# Mutations in a minibinder against a Synergistota thioesterase family protein

The starting design was a 64-residue minibinder that lay along a strand of its target, a thioesterase family protein from Synergistota.

Target sequence: MYHEIAISLRVRYSETDQMGIVYYANYLTWFEIGRTEYCRALGIPYTKWEEEGVLLPVVEASCRYLSPARYDDNLTVTTWVEEIKVSSMRFGYRIEREEDKKTLAEGTTRHAFVDKEGKLLRRKHPFYLWIQKLIEEK

Starting binder: SPEEDADWNRRASDFGLQVALTWLGTTDEARARRELRENMVISRPGPDTVVVRFPLENFRRDLQ

Folding the sequences together gives this model.
Amino acid sequence: MYHEIAISLRVRYSETDQMGIVYYANYLTWFEIGRTEYCRALGIPYTKWEEEGVLLPVVEASCRYLSPARYDDNLTVTTWVEEIKVSSMRFGYRIEREEDKKTLAEGTTRHAFVDKEGKLLRRKHPFYLWIQKLIEEK
Amino acid sequence: SPEEDADWNRRASDFGLQVALTWLGTTDEARARRELRENMVISRPGPDTVVVRFPLENFRRDLQ
């Protein structure tokens, strides 16, 4: 629980095709909302990473599509950190429909740690040990 | 089946395009498709799963 952050959202009409089925690309947007709120809830919002000279571009994304989301579904997006390395970290995601608690999708994103010039960081940054300790206590 | 494979390929391509657009911070689909083709890898490790990767060694050049 301490390692997971959940947020709620409602599927918008613009996220769906003419049959009311969510376009698969929108799941990536939901992941972004989840990880943004994850970092904020832990007191390390993306602006704080930037203050420490660390940017977090996505370098890998995965999505497992288990059941379609539909217009006007209420969704819970749950986010956690699966892994942290010196130069990257990976978030995990679960998307559930609130009405029936059905898992609709699972996914991950990996983020490189880069400086403002786009160069990969090869040393531990200020948040590394704190996050590593957090996921090891799972 | 060929129909299921074709559908899966469309889903993978749509997801990959979105990853590339997000990566580049753009709405320019032609640029995103070039980035995807040249610098990213799409794979399907399972029947319902899409993975898109941007090799870390290419990172700085593609962002600058």
């Amino acid at each position: 629980m301490y390692h997971e952050i959940a947020i709620s959202l409602r599927v918008r009409y613009s996220e769906t095709d003419q049959m009311g089925i969510v376009y698969y690309a929108n799941y990536l947007t939901w992941f972004e909302i989840g990880r943004t709120e994850y970092c904020r809830a832990l007191g390390i919002p993306y602006t704080k990473w930037e203050e420490e000279g660390v940017l977090l571009p996505v370098v890998e994304a995965s999505c497992r599509y288990l059941s379609p989301a539909r217009y006007d579904d209420n969704l819970t997006v749950t986010t956690w950190v699966e892994e942290i390395k010196v130069s990257s970290m990976r978030f995990g995601y679960r998307i559930e429909r609130e009405e029936d608690k059905k898992t609709l999708a699972e996914g991950t994103t990996r983020h490189a740690f880069v400086d403002k010039e786009g160069k990969l960081l090869r040393r531990k940054h200020p948040f590394y040990l704190w996050i590593q300790k957090l996921i090891e206590e799972k | 089946s060929p129909e299921e494979d074709a559908d899966w390929n469309r889903r993978a391509s749509d997801f990959g395009l979105q990853v590339a657009l997000t990566w580049l911070g753009t709405t320019d689909e032609a640029r995103a498709r070039r980035e995807l083709r040249e610098n990213m890898v799409i794979s399907r490790p399972g029947p319902d799963t899409v993975v898109v990767r941007f090799p870390l060694e290419n990172f700085r050049r593609d962002l600058q």

The binder's second strand and the loop before it formed backbone hydrogen bonds with target Val59, Ala61, Cys63 and Tyr65. Its first helix covered target Tyr24, Ala25 and Leu28, while its third helix rested against target Val59 and Val114.

All complexes described here were modeled, and all binding outcomes were predicted from them, not measured. Each design was compared with its parent sequence, the best one up to that point.

## V52E+L63F

Binder Val52 paired with the backbone of target Ala61, and binder Leu63 grazed target Gly118. Mutating them to glutamate and phenylalanine was expected to reduce affinity, so the parent sequence stayed. No reliable binding mode emerged. A charge may be poorly tolerated at position 52, though neither mutation was tested alone.

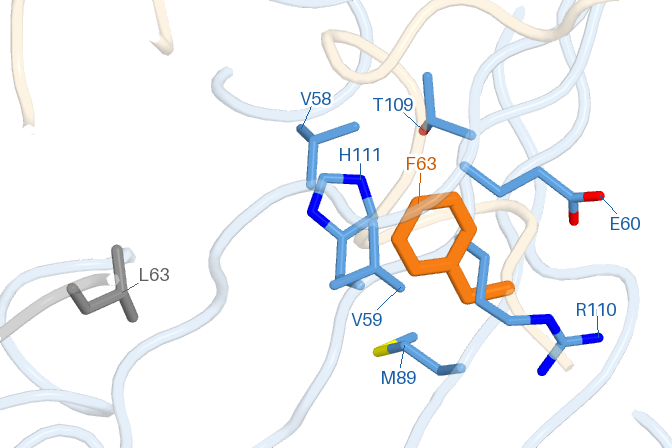
L63F overlaid on the parent pose near target Val58, Val59 and Glu60, with the old side chain gray, the new one orange and target residues blue. Here and below, any dashes link polar atoms that lie close in one sampled model; the description keeps to bonds found in a majority of the models.

## T49Y+F59V

Tyrosine replaced binder Thr49, which lightly touched target Cys63 and Arg64, and valine replaced binder Phe59, which lay against target Val59 and Val114. This design was predicted to bind more weakly and was dropped. Its placement was uncertain, but losing the ring from a hydrophobic patch was a plausible cause.

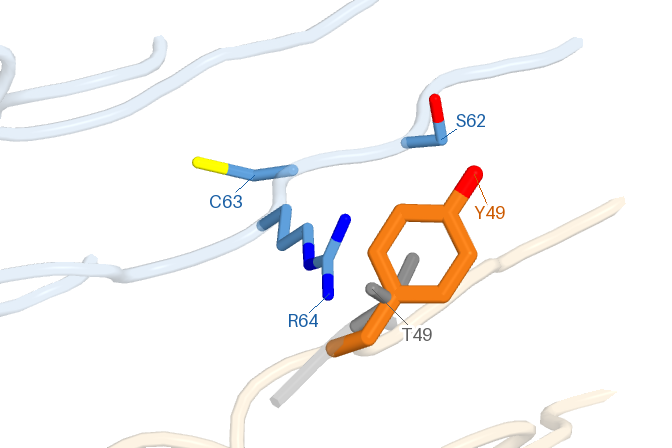
T49Y beside target Ser62, Cys63 and Arg64.

## V50Q+Q64Y

Binder Val50 shared a backbone hydrogen bond with target Cys63, whereas binder Gln64 had no lasting contact. Glutamine and tyrosine, respectively, left predicted affinity about the same and were not kept. Gln50 preserved the bond and reached target Tyr65, while Tyr64 stayed free. The binder shifted, bringing its Trp8 onto target Tyr24 but drawing its Phe15 off the target strand, so gains and losses may have canceled.

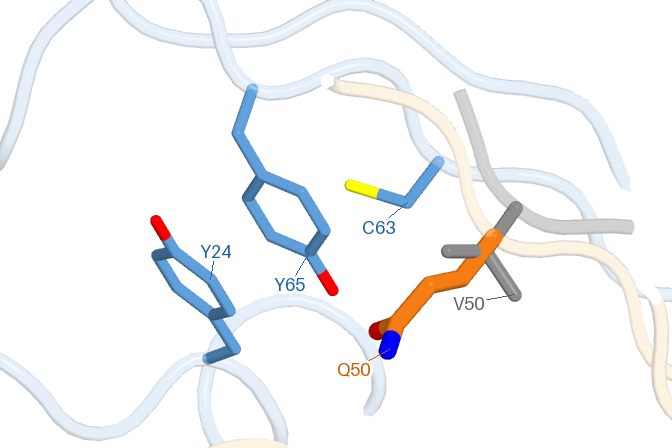
V50Q with target Tyr24, Cys63 and Tyr65.

## D14E

Asp14, in the binder's first helix, only brushed target Ala25. Lengthening it to glutamate was expected to enhance affinity greatly, and this design became the parent sequence. Glu14 lay against target Tyr24 and hydrogen-bonded to its backbone, and binder Arg10 also settled on that tyrosine. The extra methylene probably let the carboxylate reach the start of a target helix, where free backbone NH groups suit a negative charge.

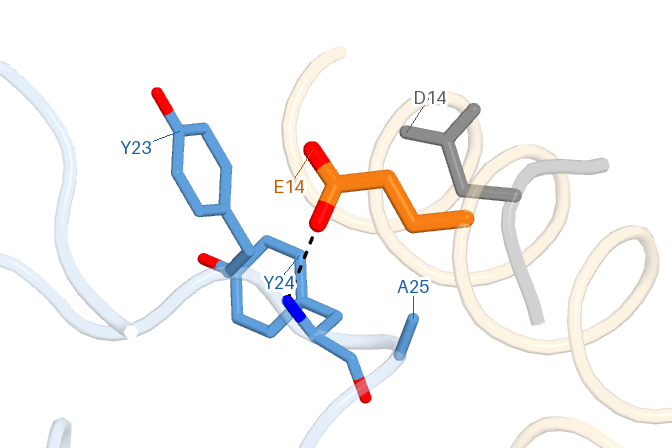
D14E beside target Tyr23, Tyr24 and Ala25.

## E14R+R53V

Arginine took the place of binder Glu14, the partner of target Tyr24, and valine that of binder Arg53, which leaned on target Glu60. Predicted binding was far weaker, and the pair was discarded. The complex could not be modeled with confidence. Arginine cannot accept a hydrogen bond as glutamate does, and valine removed a positive charge beside a target acid; either could have hurt.

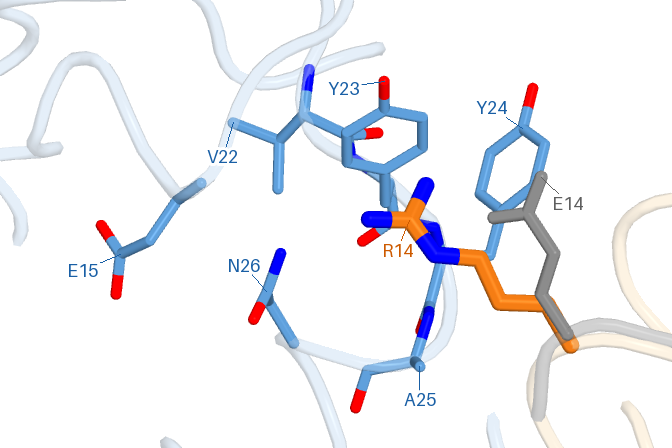
E14R overlaid on the parent pose near target Tyr23, Tyr24 and Ala25.

## R60H

Arg60, in the binder's third helix, sat near the like charge of target Arg122. With histidine there, the design was predicted to bind much more weakly and was set aside. His60 contacted target Leu120 and hydrogen-bonded to target Arg122, while binder Arg10 left target Tyr24. These contacts did not explain so large a loss.

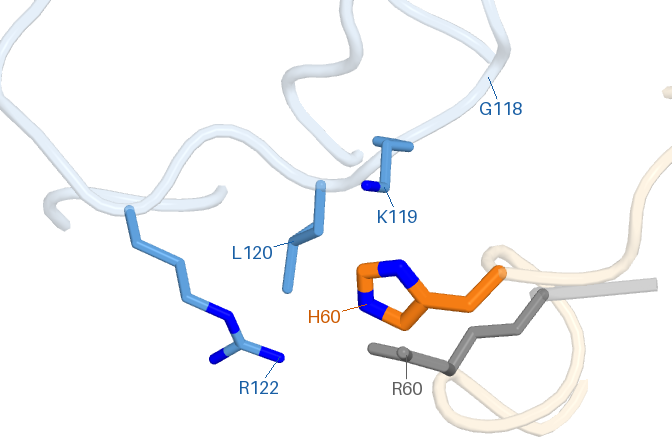
R60H with target Gly118, Lys119, Leu120 and Arg122.

## D7N+F15Y

In the first helix, binder Asp7 skimmed target Tyr24, and binder Phe15 nestled among target Leu28, Ala61, Ser62 and Cys63. Changing them to asparagine and tyrosine was expected to reduce affinity sharply, and neither was retained. There was no dependable model to inspect, but an added hydroxyl in the snug site around position 15 seemed the likelier problem.

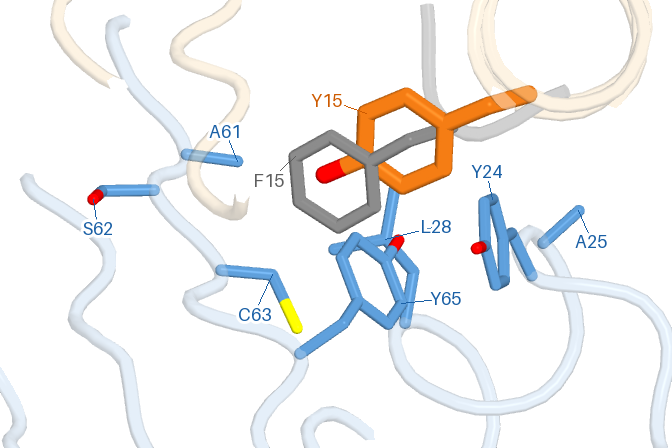
F15Y among target Leu28, Ala61, Ser62 and Cys63.

## F59V

Binder Phe59, by now resting on target Val59, Ala112 and Leu120, was mutated alone to valine. Much weaker binding was predicted, leaving the parent sequence in place. The valine made only glancing contact with target Val59, Val114 and Gly118, and binder Arg10 came off target Tyr24. Valine was apparently too short to fill this hydrophobic patch.

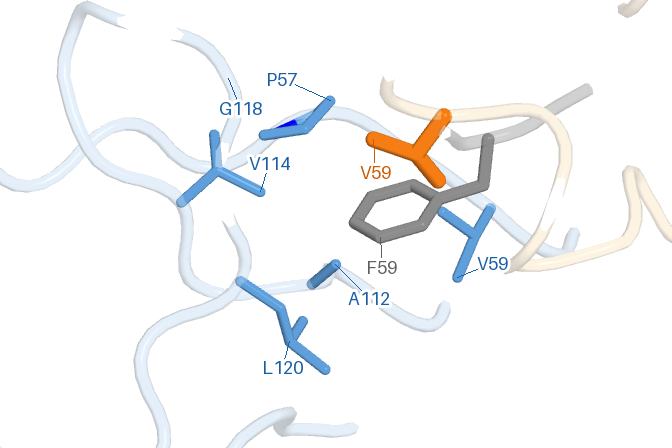
Binder F59V facing target Val59, Ala112, Val114 and Leu120.

## W23L+F54V

Binder Trp23, which grazed target Pro57 and Val58, became leucine, and binder Phe54, which touched target Val59 and paired with its backbone, became valine. The design was predicted to bind more tightly, and both mutations were carried forward. Contacts were essentially unchanged and offered no explanation, although valine's preference for strands may have helped.

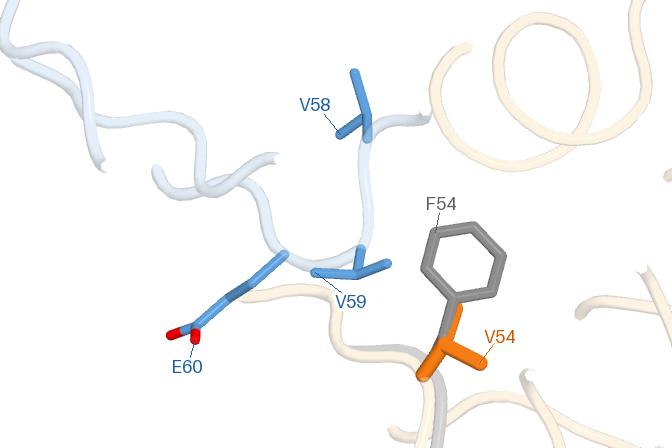
F54V alongside target Val58, Val59 and Glu60.

## R10K+V52M

Lysine replaced binder Arg10, which lay on target Tyr24, and methionine replaced binder Val52, the backbone partner of target Ala61. Together they were expected to reduce affinity greatly and were rejected. No convincing pose was found. A longer, unbranched residue at position 52 may have disturbed the strand pairing, but the lysine could also have contributed.

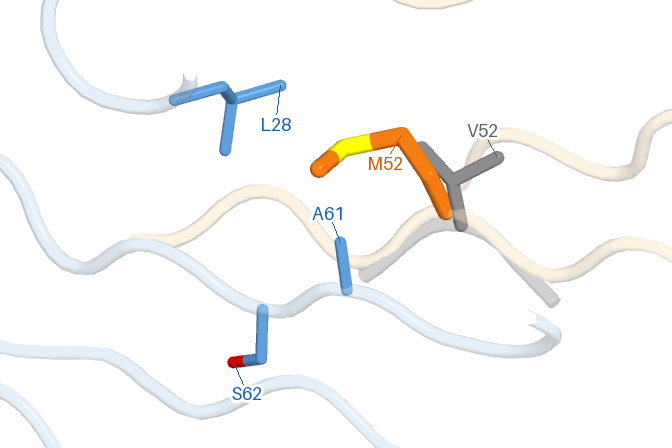
V52M near target Leu28, Ala61 and Ser62.

## R11F+E14S

Binder Arg11 stretched across target Tyr24 and Tyr65, and binder Glu14 held the backbone of that same Tyr24. A design with phenylalanine and serine in their places was predicted to bind far more weakly and went no further. Its position on the target was unresolved. Serine was probably too short to keep the hydrogen bond, and the ring's own effect remained unknown.

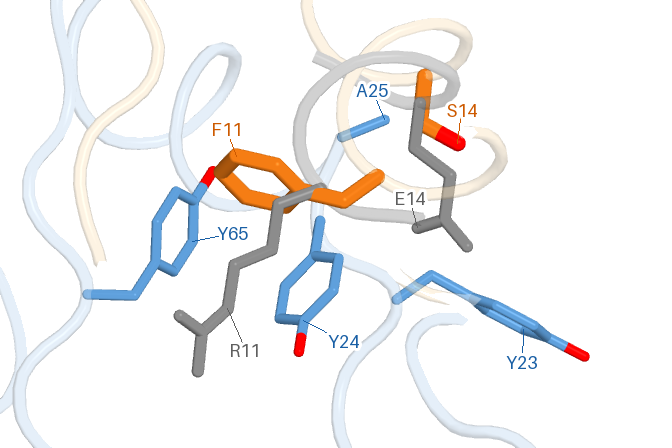
R11F+E14S with target Tyr23, Tyr24, Ala25 and Tyr65.

## E14D

Binder Glu14, bonded to target Tyr24, was shortened back to aspartate. This was expected to reduce affinity substantially, so glutamate stayed. Asp14 made no stable contact. Binder Arg10 lost target Tyr24 and binder Phe59 lost target Val114, although binder Leu23 gained target Val58. Because the charge was unchanged, reach appeared to be decisive.

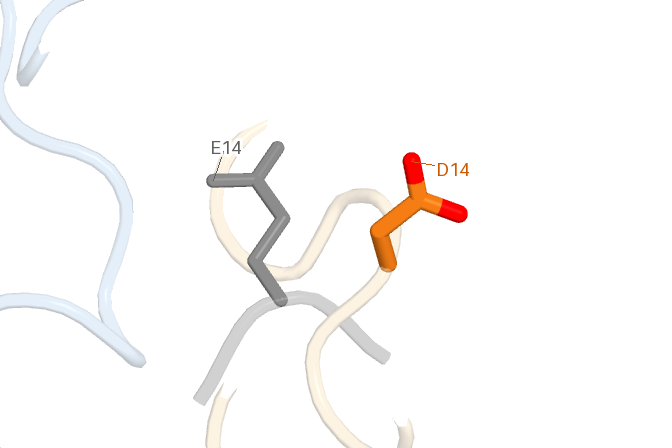
E14D, with the parent binder overlaid on the new pose.

## D7R+V51A

Binder Asp7, at the fringe of target Tyr24, became arginine, and binder Val51, which sat against target Glu60 and Ser62, became alanine. Tighter binding was predicted, making this the parent sequence. Both new residues touched the target only lightly. Binder Val19 and Leu23 gained contact with target Ala61 and Val58, respectively, while binder Arg10 left target Tyr24 and binder Asp48 lost its salt bridge to target Arg64. The first helix may have seated better, but neither mutation could be credited alone.

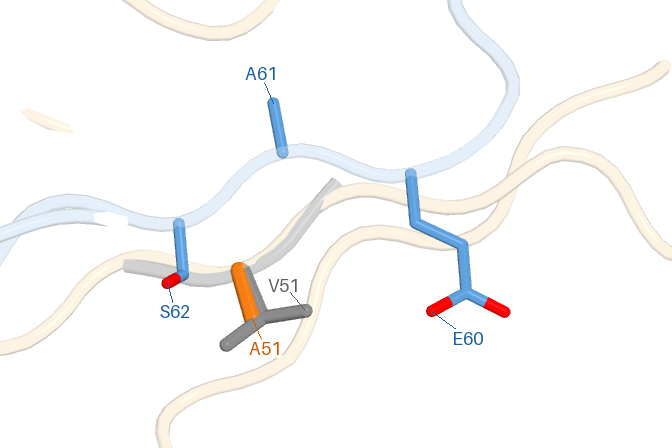
V51A beside target Glu60, Ala61 and Ser62.

## R11M

Methionine was substituted for binder Arg11, which lay against target Tyr24 and Tyr65. Affinity was expected to remain about the same, and arginine was kept. Met11 touched both tyrosines, with some contacts rearranging elsewhere, which suggested that a long side chain mattered more here than its charge.

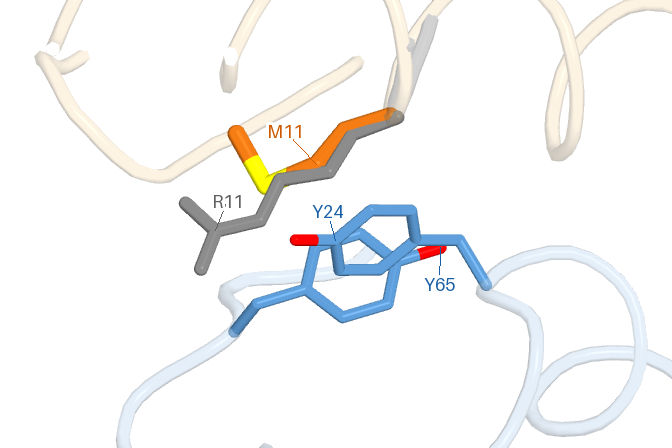
R11M with target Tyr24 and Tyr65.

## A51S

Binder Ala51, in faint contact with target Ala61 and Ser62, was mutated to serine. The design was predicted to bind about as tightly as the parent sequence and did not replace it. Ser51 merely skimmed those residues and target Glu60, so its hydroxyl probably found no useful partner.

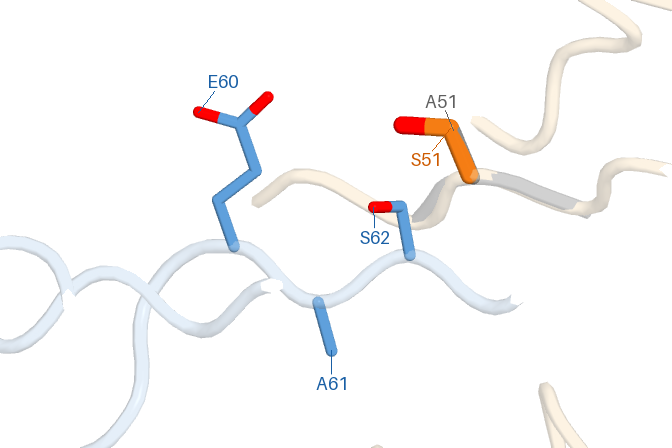
A51S next to target Glu60, Ala61 and Ser62.

## D62L

Asp62, in the binder's third helix, brushed target Gly118 and Lys119. Leucine at this position was expected to enhance affinity and was adopted. Leu62 had no persistent target contact, but neighboring Leu63 settled onto target Pro57, while binder Val19 lost target Ala61. The benefit was probably indirect, perhaps because leucine favors a helix more than aspartate does.

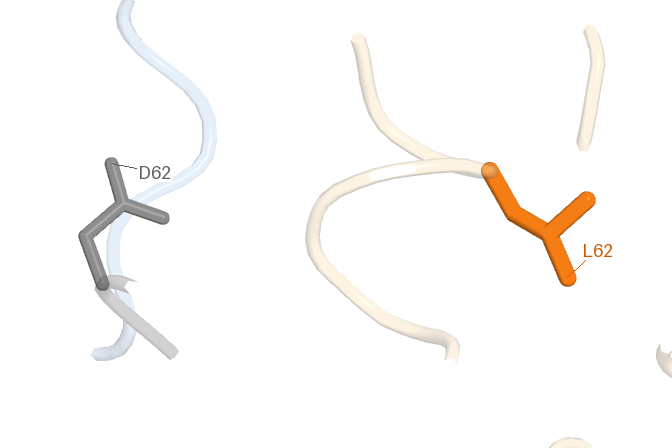
D62L, with the parent binder superimposed on the new pose.

## E14N+D48V

Asparagine replaced binder Glu14, which bonded to target Tyr24, and valine replaced binder Asp48, a loop residue paired with the backbone of target Tyr65. The design was predicted to bind far more weakly and was not kept. It could not be placed reliably. Asparagine presumably fell short as aspartate had, and valine may also have altered the loop.

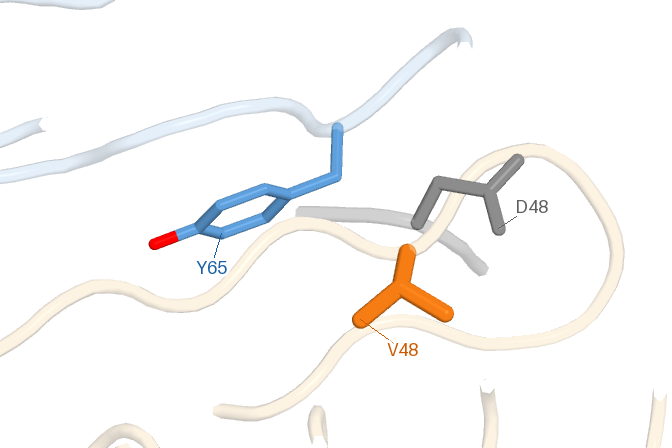
D48V near target Tyr65.

## D7R+D14E+W23L+V51A+F54V+D62L

The best design overall carried these six mutations. It was predicted to bind far more tightly than the starting design, and its interface was modeled with confidence.

Final binder: SPEEDARWNRRASEFGLQVALTLLGTTDEARARRELRENMVISRPGPDTVAVRVPLENFRRLLQ

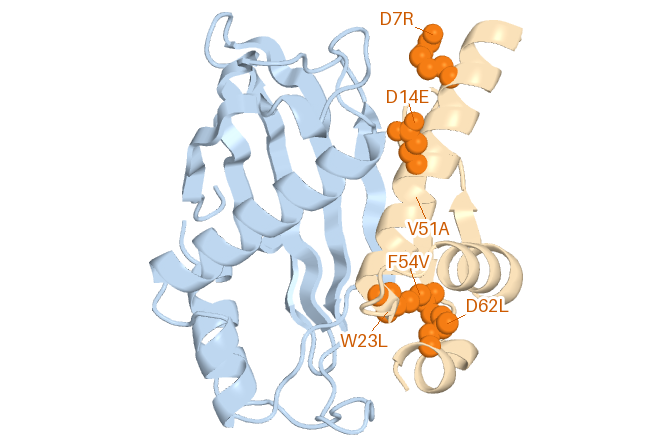
The final complex, with the target pale blue, the binder pale orange and side chains that differ from the start as orange spheres.

## What the predictions favored

The predictions favored a binder whose positions 48, 50, 52 and 54 paired with the target strand through the backbone, with valine at the last three. The clearest side-chain preferences were glutamate at binder position 14, long enough to reach the backbone of target Tyr24, and a large hydrophobic residue, phenylalanine, at binder position 59, against target Val59 and Ala112. Binder Phe15, Gln18 and Val19 covered target Leu28. Binder position 11 accepted a long side chain, charged or not, and position 51 accepted alanine or serine.

The binder changes to avoid were shortening Glu14, shrinking Phe59 and exchanging Arg60 for histidine. Tyrosine at position 15 and longer residues at position 52 also looked unfavorable, although they were tried only alongside other mutations.